The target is an EthD domain-containing protein from Dothideomycetes.

Target sequence: MSAKPYLKISLFIKKLPQISAEQFRAHWKGQHVDIAKANKTFMKNVRKYNQVHILPELKELARAFGQPTIDADGVAEVWVDNLDAWKEIASDEEFITKILPDEKLFLQHPIAIMLSQDHLVISEKD

Starting minibinder: NENEKKIKKLKKEAKALEKIIEIKKEEAEKTDDKKKKDDLENRIDSAKYVLVLTKVQIEEYEAEL

The two are predicted to dock like this:
Amino acid sequence: MSAKPYLKISLFIKKLPQISAEQFRAHWKGQHVDIAKANKTFMKNVRKYNQVHILPELKELARAFGQPTIDADGVAEVWVDNLDAWKEIASDEEFITKILPDEKLFLQHPIAIMLSQDHLVISEKD
Amino acid sequence: NENEKKIKKLKKEAKALEKIIEIKKEEAEKTDDKKKKDDLENRIDSAKYVLVLTKVQIEEYEAEL
């Protein structure tokens, strides 16, 4: 069975150094999500939105594996139909006046980006 | 052909975005109003995001994905 051909956009975010990991997680999953879901252009164009929270204790555990690790506090994962959908979000008036200012309150900039396409090999098992 | 028409349109859009960025940078440097300056900087950031995406689209059409 083929996966949906969505464009996956991954934003590797790092919290501002002056805020705590707890403040970062609370704001990101709370108020920032509320702002994103209130944006009609975002909701129209986004097929799926997921937040990967790279918890401090899991960062430390991963370092024990002895392999390189990603330097981020989280990954915002957004699925859209194509680059035009993402351009529409990025140029939206309320993205500029509400989402961007909120991101600048708690995130370091510039934000690293990855474009990809999922290929699901094993679906969720019971 | 269809891809060449799309590339030409996208290049025109990219030039327009570059001009908008330049104009707004000049405006932001002239203003002393922090709120207006912050708004202009956010609009510049948006235009830069759209410009990068537009350039990626041009490359994709040129590479025949």

All structures and effects on binding described here are computed predictions, and none has been measured.

The first candidate, E13M/D39E/L53D, underperforms the starting design by a wide margin in silico. It cannot be placed reliably on the target. Binder E13 originally forms a salt bridge with target K87, L53 rests against target W86 and K87, and D39 only grazes target T97. Losing the bridge and putting a charge into a hydrophobic contact could both be costly.

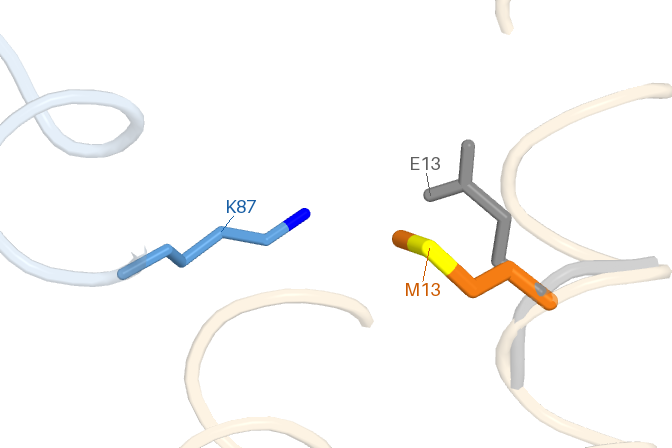
E13M near target K87, overlaid on the earlier pose, with the old side chain gray, the new one orange and target residues blue. Here and below, any dashes link polar atoms that lie close in one sampled model; the text goes by what most predictions agree on, which may be fewer bonds.

With E41W/N42H/Q57M, the modelled interface deteriorates sharply. H42 touches target P101, giving up the asparagine's contact with L100 and hydrogen bond to K104, while W41 finds no stable partner. M57 lies against target L83 and D84 but cannot make glutamine's hydrogen bonds to D84 and K87. Binder T54 also loses its bond to K87, so the depleted polar network is a likely cause.

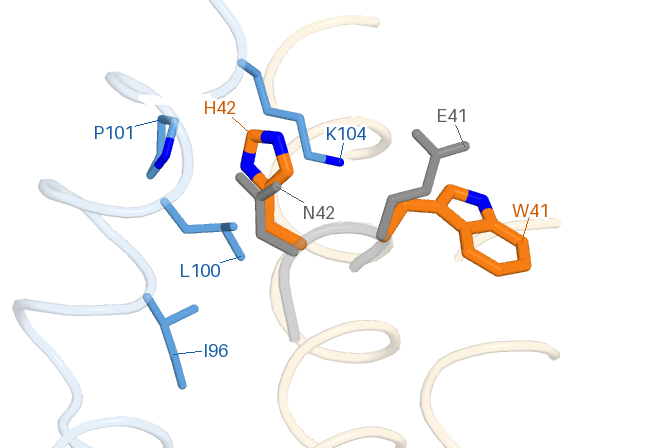
N42H and E41W with target I96, L100, P101 and K104.

E41D/Q57T/E60P underperforms in silico. None of the new residues keeps a lasting contact with the target. E41 and E60 were marginal, but threonine seems too short to replace Q57 at target L83, D84 and K87. Proline may also distort the binder's second helix, where V56 loses target L83.

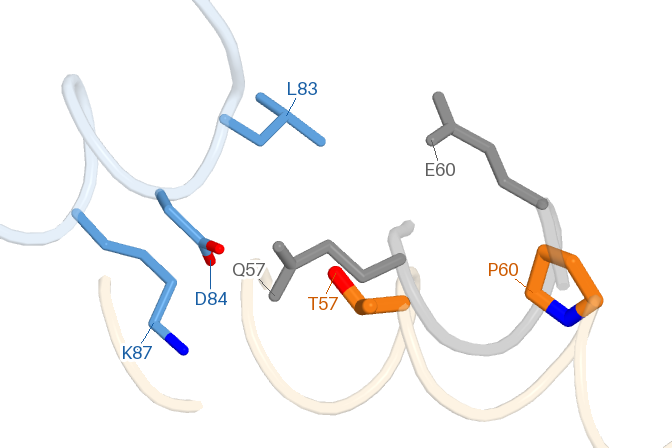
Q57T and E60P with target L83, D84 and K87.

The modelled interface deteriorates under N42M/S46F/V56Y. M42 retains target L100 but not the hydrogen bond to K104, and binder D45 loses its salt bridge to that lysine. F46 meets target A90, F95 and L100 at the expense of serine's hydrogen bond to the A90 backbone. Y56, like valine, contacts target L83. The added hydrophobic bulk apparently fails to repay the lost polar bonds.

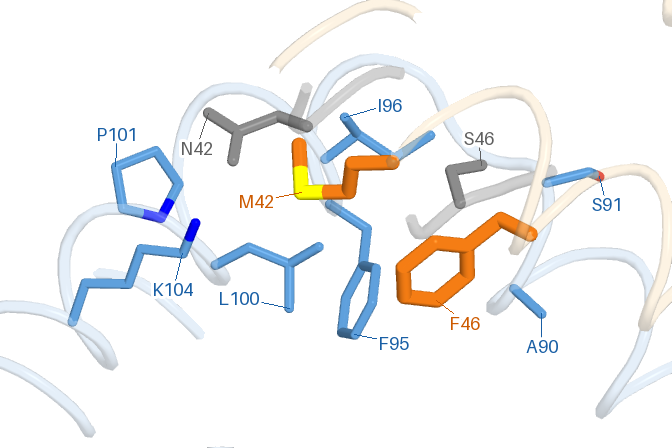
S46F and N42M with target A90, F95, I96, L100 and K104.

D39N/L53R/Q57M underperforms severely in silico, and its position on the target is uncertain. R53 puts a positive charge where leucine lay against target W86 and the positive K87, while M57 removes the groups that hydrogen-bond to target D84 and K87. Either could plausibly unsettle this patch.

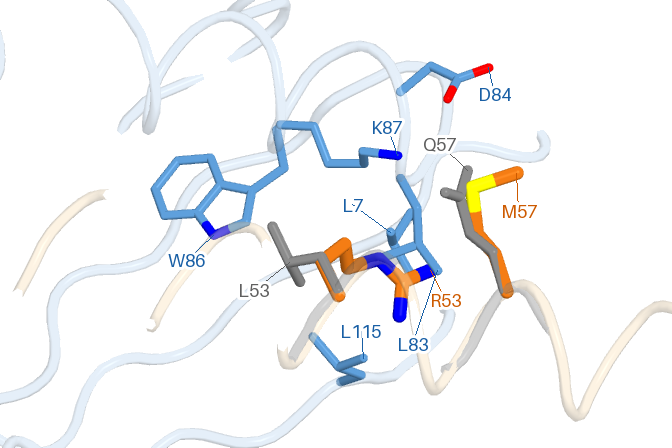
L53R and Q57M, overlaid on the earlier pose, with target L83, D84, W86 and K87.

N1S/I23T/Y49H leaves the modelled interface about level, and the starting sequence remains the working design. Binder positions 1 and 23 do not engage the target. H49 exchanges tyrosine's contact with target F95 for a hydrogen bond to W86, seemingly an even trade.

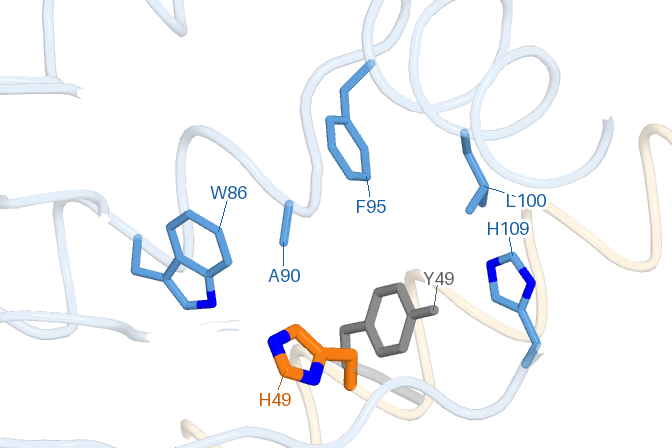
Y49H with target W86, A90 and F95.

For R43L/V56Y/Q57E, the modelled interface deteriorates greatly. L43 keeps arginine's contact with target I96 but forfeits its salt bridge to E93, and Y56 only brushes target L83 and L115. E57 gains a salt bridge with target K87 yet sits near the negative D84. A neutral amide, able to bond with both, probably suits this mixed-charge site better.

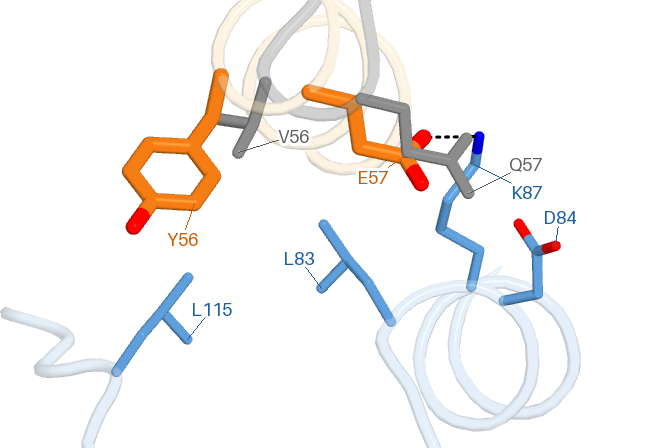
Q57E and V56Y with target L83, D84, K87 and L115.

Candidate L10M/R43A/V50I falls far short in silico, with no dependable placement. Alanine cannot form R43's salt bridge to target E93, and isoleucine may crowd the spot where V50 fits against target K87, A90 and S91. Binder L10 had only a glancing contact with K87.

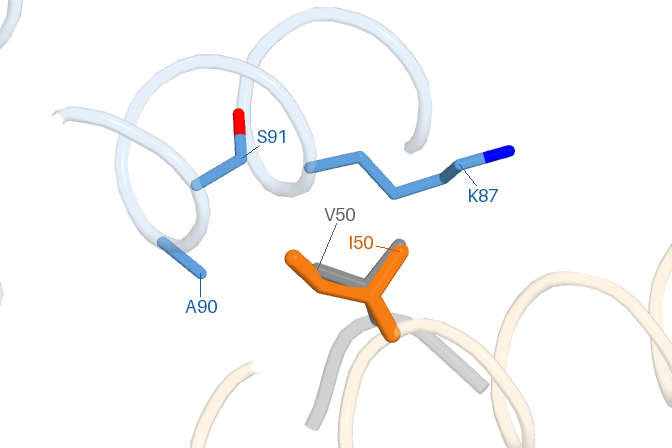
V50I with target K87, A90 and S91.

K35A/K48Q/Y49R outperforms the starting sequence in silico and becomes the working design. R49 leaves tyrosine's contact with target F95 and forms a salt bridge with E103, while binder D45 gains a contact with target L100. Positions 35 and 48 have no stable partner before or after. The new charge pair is therefore the likeliest explanation, although the swaps are not tested singly.

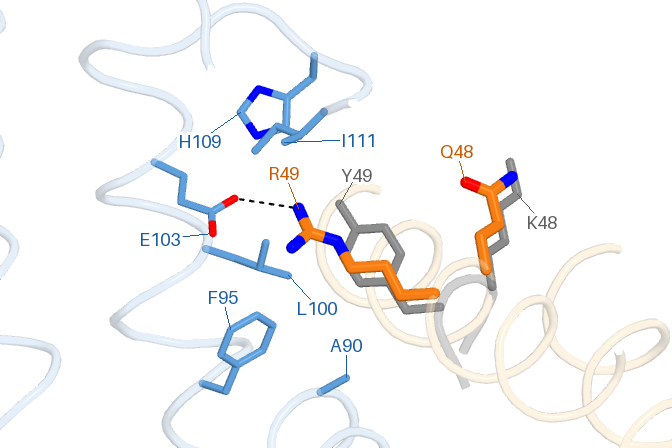
Y49R and K48Q with target F95, L100 and E103.

Against this working design, E13D/D45K/Q57E underperforms heavily in silico and cannot be positioned with confidence. D13 shortens the side chain that reached target K87, and K45 replaces the acidic partner of target K104 with a like charge. E57 again introduces an acid at the site beside target D84. Each is a plausible electrostatic liability.

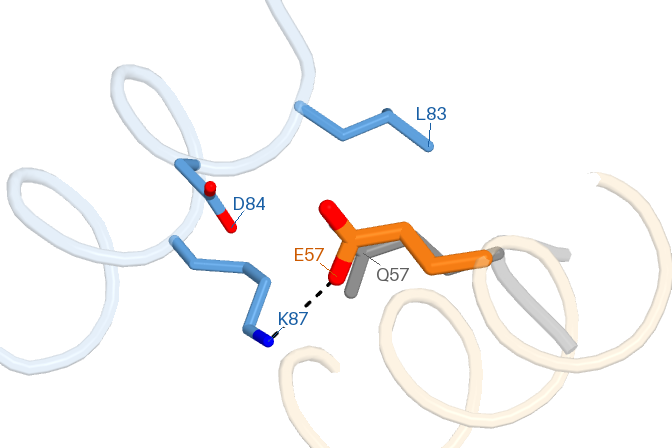
Q57E with target L83, D84 and K87.

The modelled interface deteriorates markedly with Q48K/R49F/E64A. F49 settles against target W86 and A90, but the salt bridge to E103 disappears, as does binder D45's contact with target L100. Positions 48 and 64 remain unengaged. The result supports the inference that a positive charge serves position 49 better than an aromatic ring.

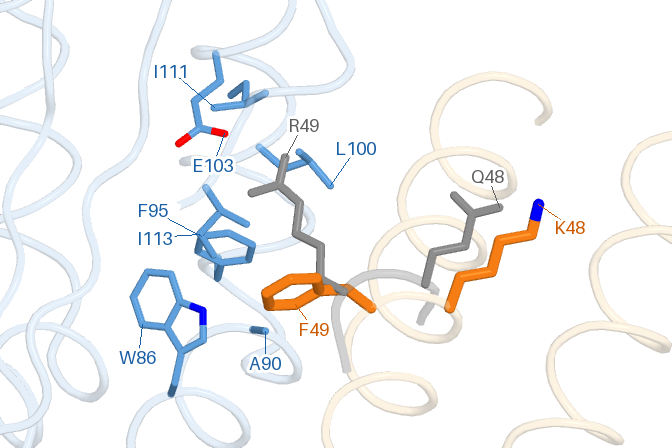
R49F and Q48K with target W86, A90, L100 and E103.

E13Q/S46H/E60Q substantially underperforms in silico, yielding no trustworthy arrangement of the complex. Q13 lacks the charge that paired with target K87. Histidine may be too large for the site where S46 touches target I96 and bonds to the A90 backbone. Binder E60 had only skimmed target L83.

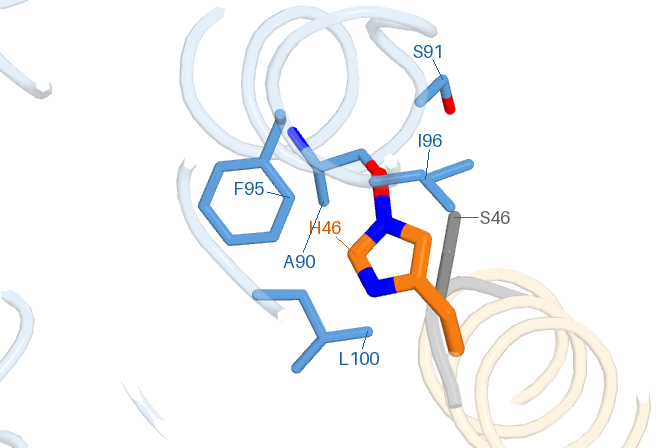
S46H with target A90, S91, F95, I96 and L100.

With K6Q/D32G/V52F, the modelled interface improves, and all three swaps join the working design. Binder V52 had no stable contact, whereas phenylalanine reaches I113 and L115 on a target strand. Positions 6 and 32 stay out of contact, so covering this hydrophobic patch probably accounts for the gain.

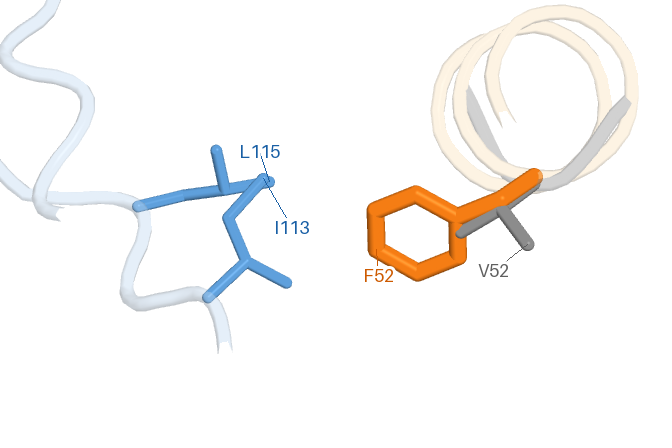
V52F with target I113 and L115.

S46A/F52W/Q57E underperforms the updated working design by a large margin in silico. W52 still covers target I113 and L115. A46 keeps target I96 but has no hydroxyl for the A90 backbone, and E57 again pairs with target K87 while lying close to the like-charged D84. The contacts point toward these two polar changes, without clearing tryptophan.

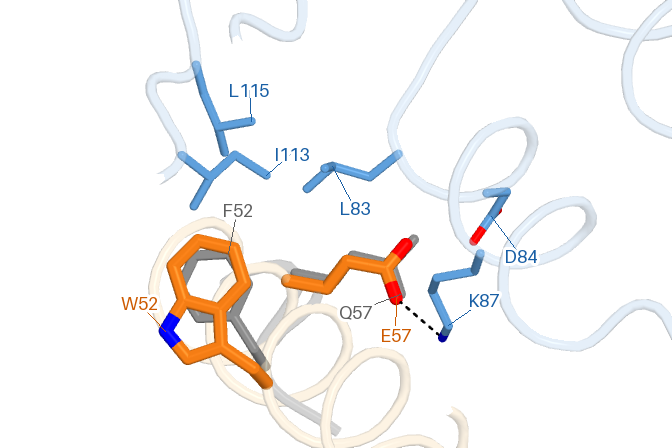
Q57E and F52W with target L83, D84, K87, I113 and L115.

Under E13K/R43E/V50W, the modelled interface deteriorates drastically, and no reliable binding geometry emerges. The charge reversals would set binder K13 against target K87 and binder E43 against target E93, where salt bridges stood. Tryptophan is also likely too bulky for valine's place against target K87, A90 and S91.

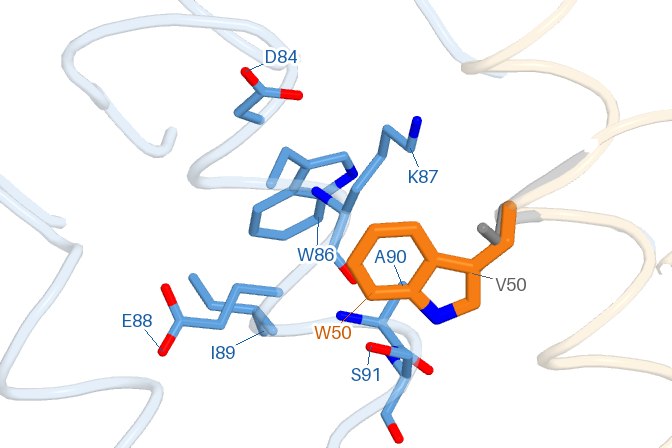
V50W, overlaid on the earlier pose, with target W86, K87, A90 and S91.

R43K/S46T/F52Y greatly underperforms in silico, and its placement is unresolved. All three swaps are conservative, so the size of the loss is hard to explain from the earlier contacts. Lysine may reach target E93 less well, threonine may crowd the A90 backbone, and tyrosine adds a polar group near the hydrophobic I113 and L115.

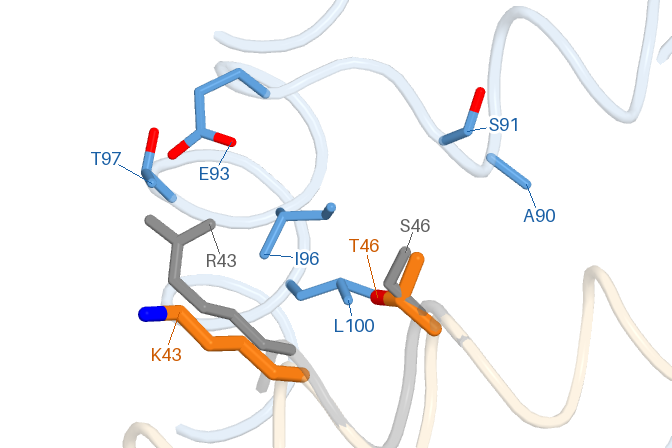
S46T and R43K with target A90, E93 and I96.

K25Q/K36T/A63K performs on a par with the working design in silico and is not carried forward. None of these binder positions holds a contact with the target before or after, consistent with the unchanged result.

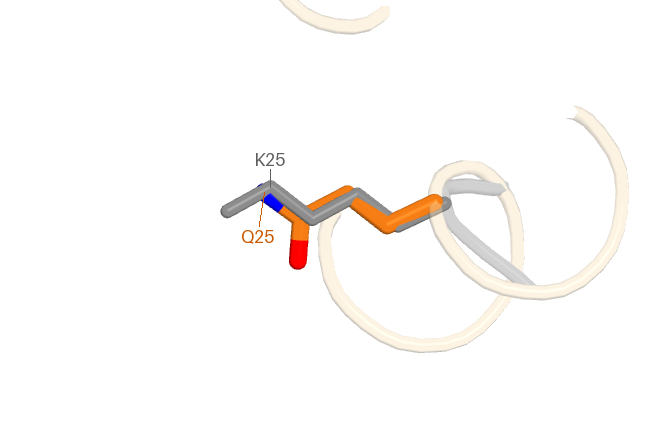
K25Q, with no target residue near enough to be drawn.

The best design overall carries K6Q/D32G/K35A/K48Q/Y49R/V52F. It far outperforms the starting sequence in silico, and its interface is predicted with confidence.

Final minibinder: NENEKQIKKLKKEAKALEKIIEIKKEEAEKTGDKAKKDDLENRIDSAQRVLFLTKVQIEEYEAEL

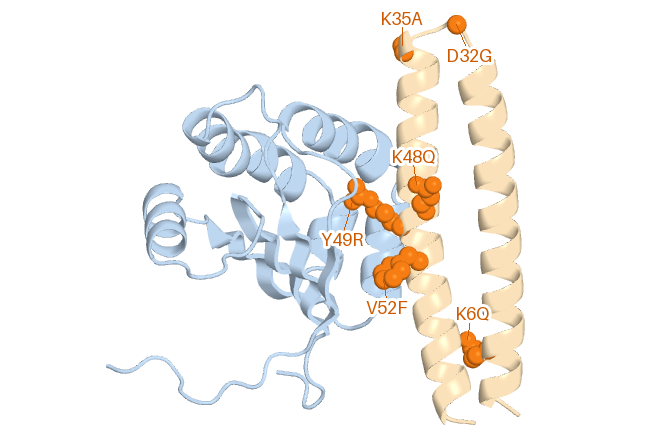
The final complex, with the target pale blue, the binder pale orange and side chains that differ from the start as orange spheres.

The predictions favor a binder whose second helix combines fitted hydrophobic contacts with matched charges. Binder V50 supplies a small nonpolar side chain against target K87, A90 and S91, L53 covers W86 and K87, and V56 meets L83 and L115. F52 extends this surface with an aromatic ring over target I113 and L115.

Around these contacts, arginines at binder positions 43 and 49 pair with target E93 and E103. Acids at binder 45 and at 13, on the first helix, pair with target K104 and K87. Neutral hydrogen-bonding residues complete the interface: binder N42 with target K104, S46 with the A90 backbone, T54 with K87, and Q57 with both D84 and K87.

The predictions disfavor reversing these charges, placing a charge at binder position 53 or an acid at 57, enlarging 46 or 50, and trading hydrogen bonds for hydrophobic bulk. Because every candidate combines several swaps, these preferences for individual positions remain inferences.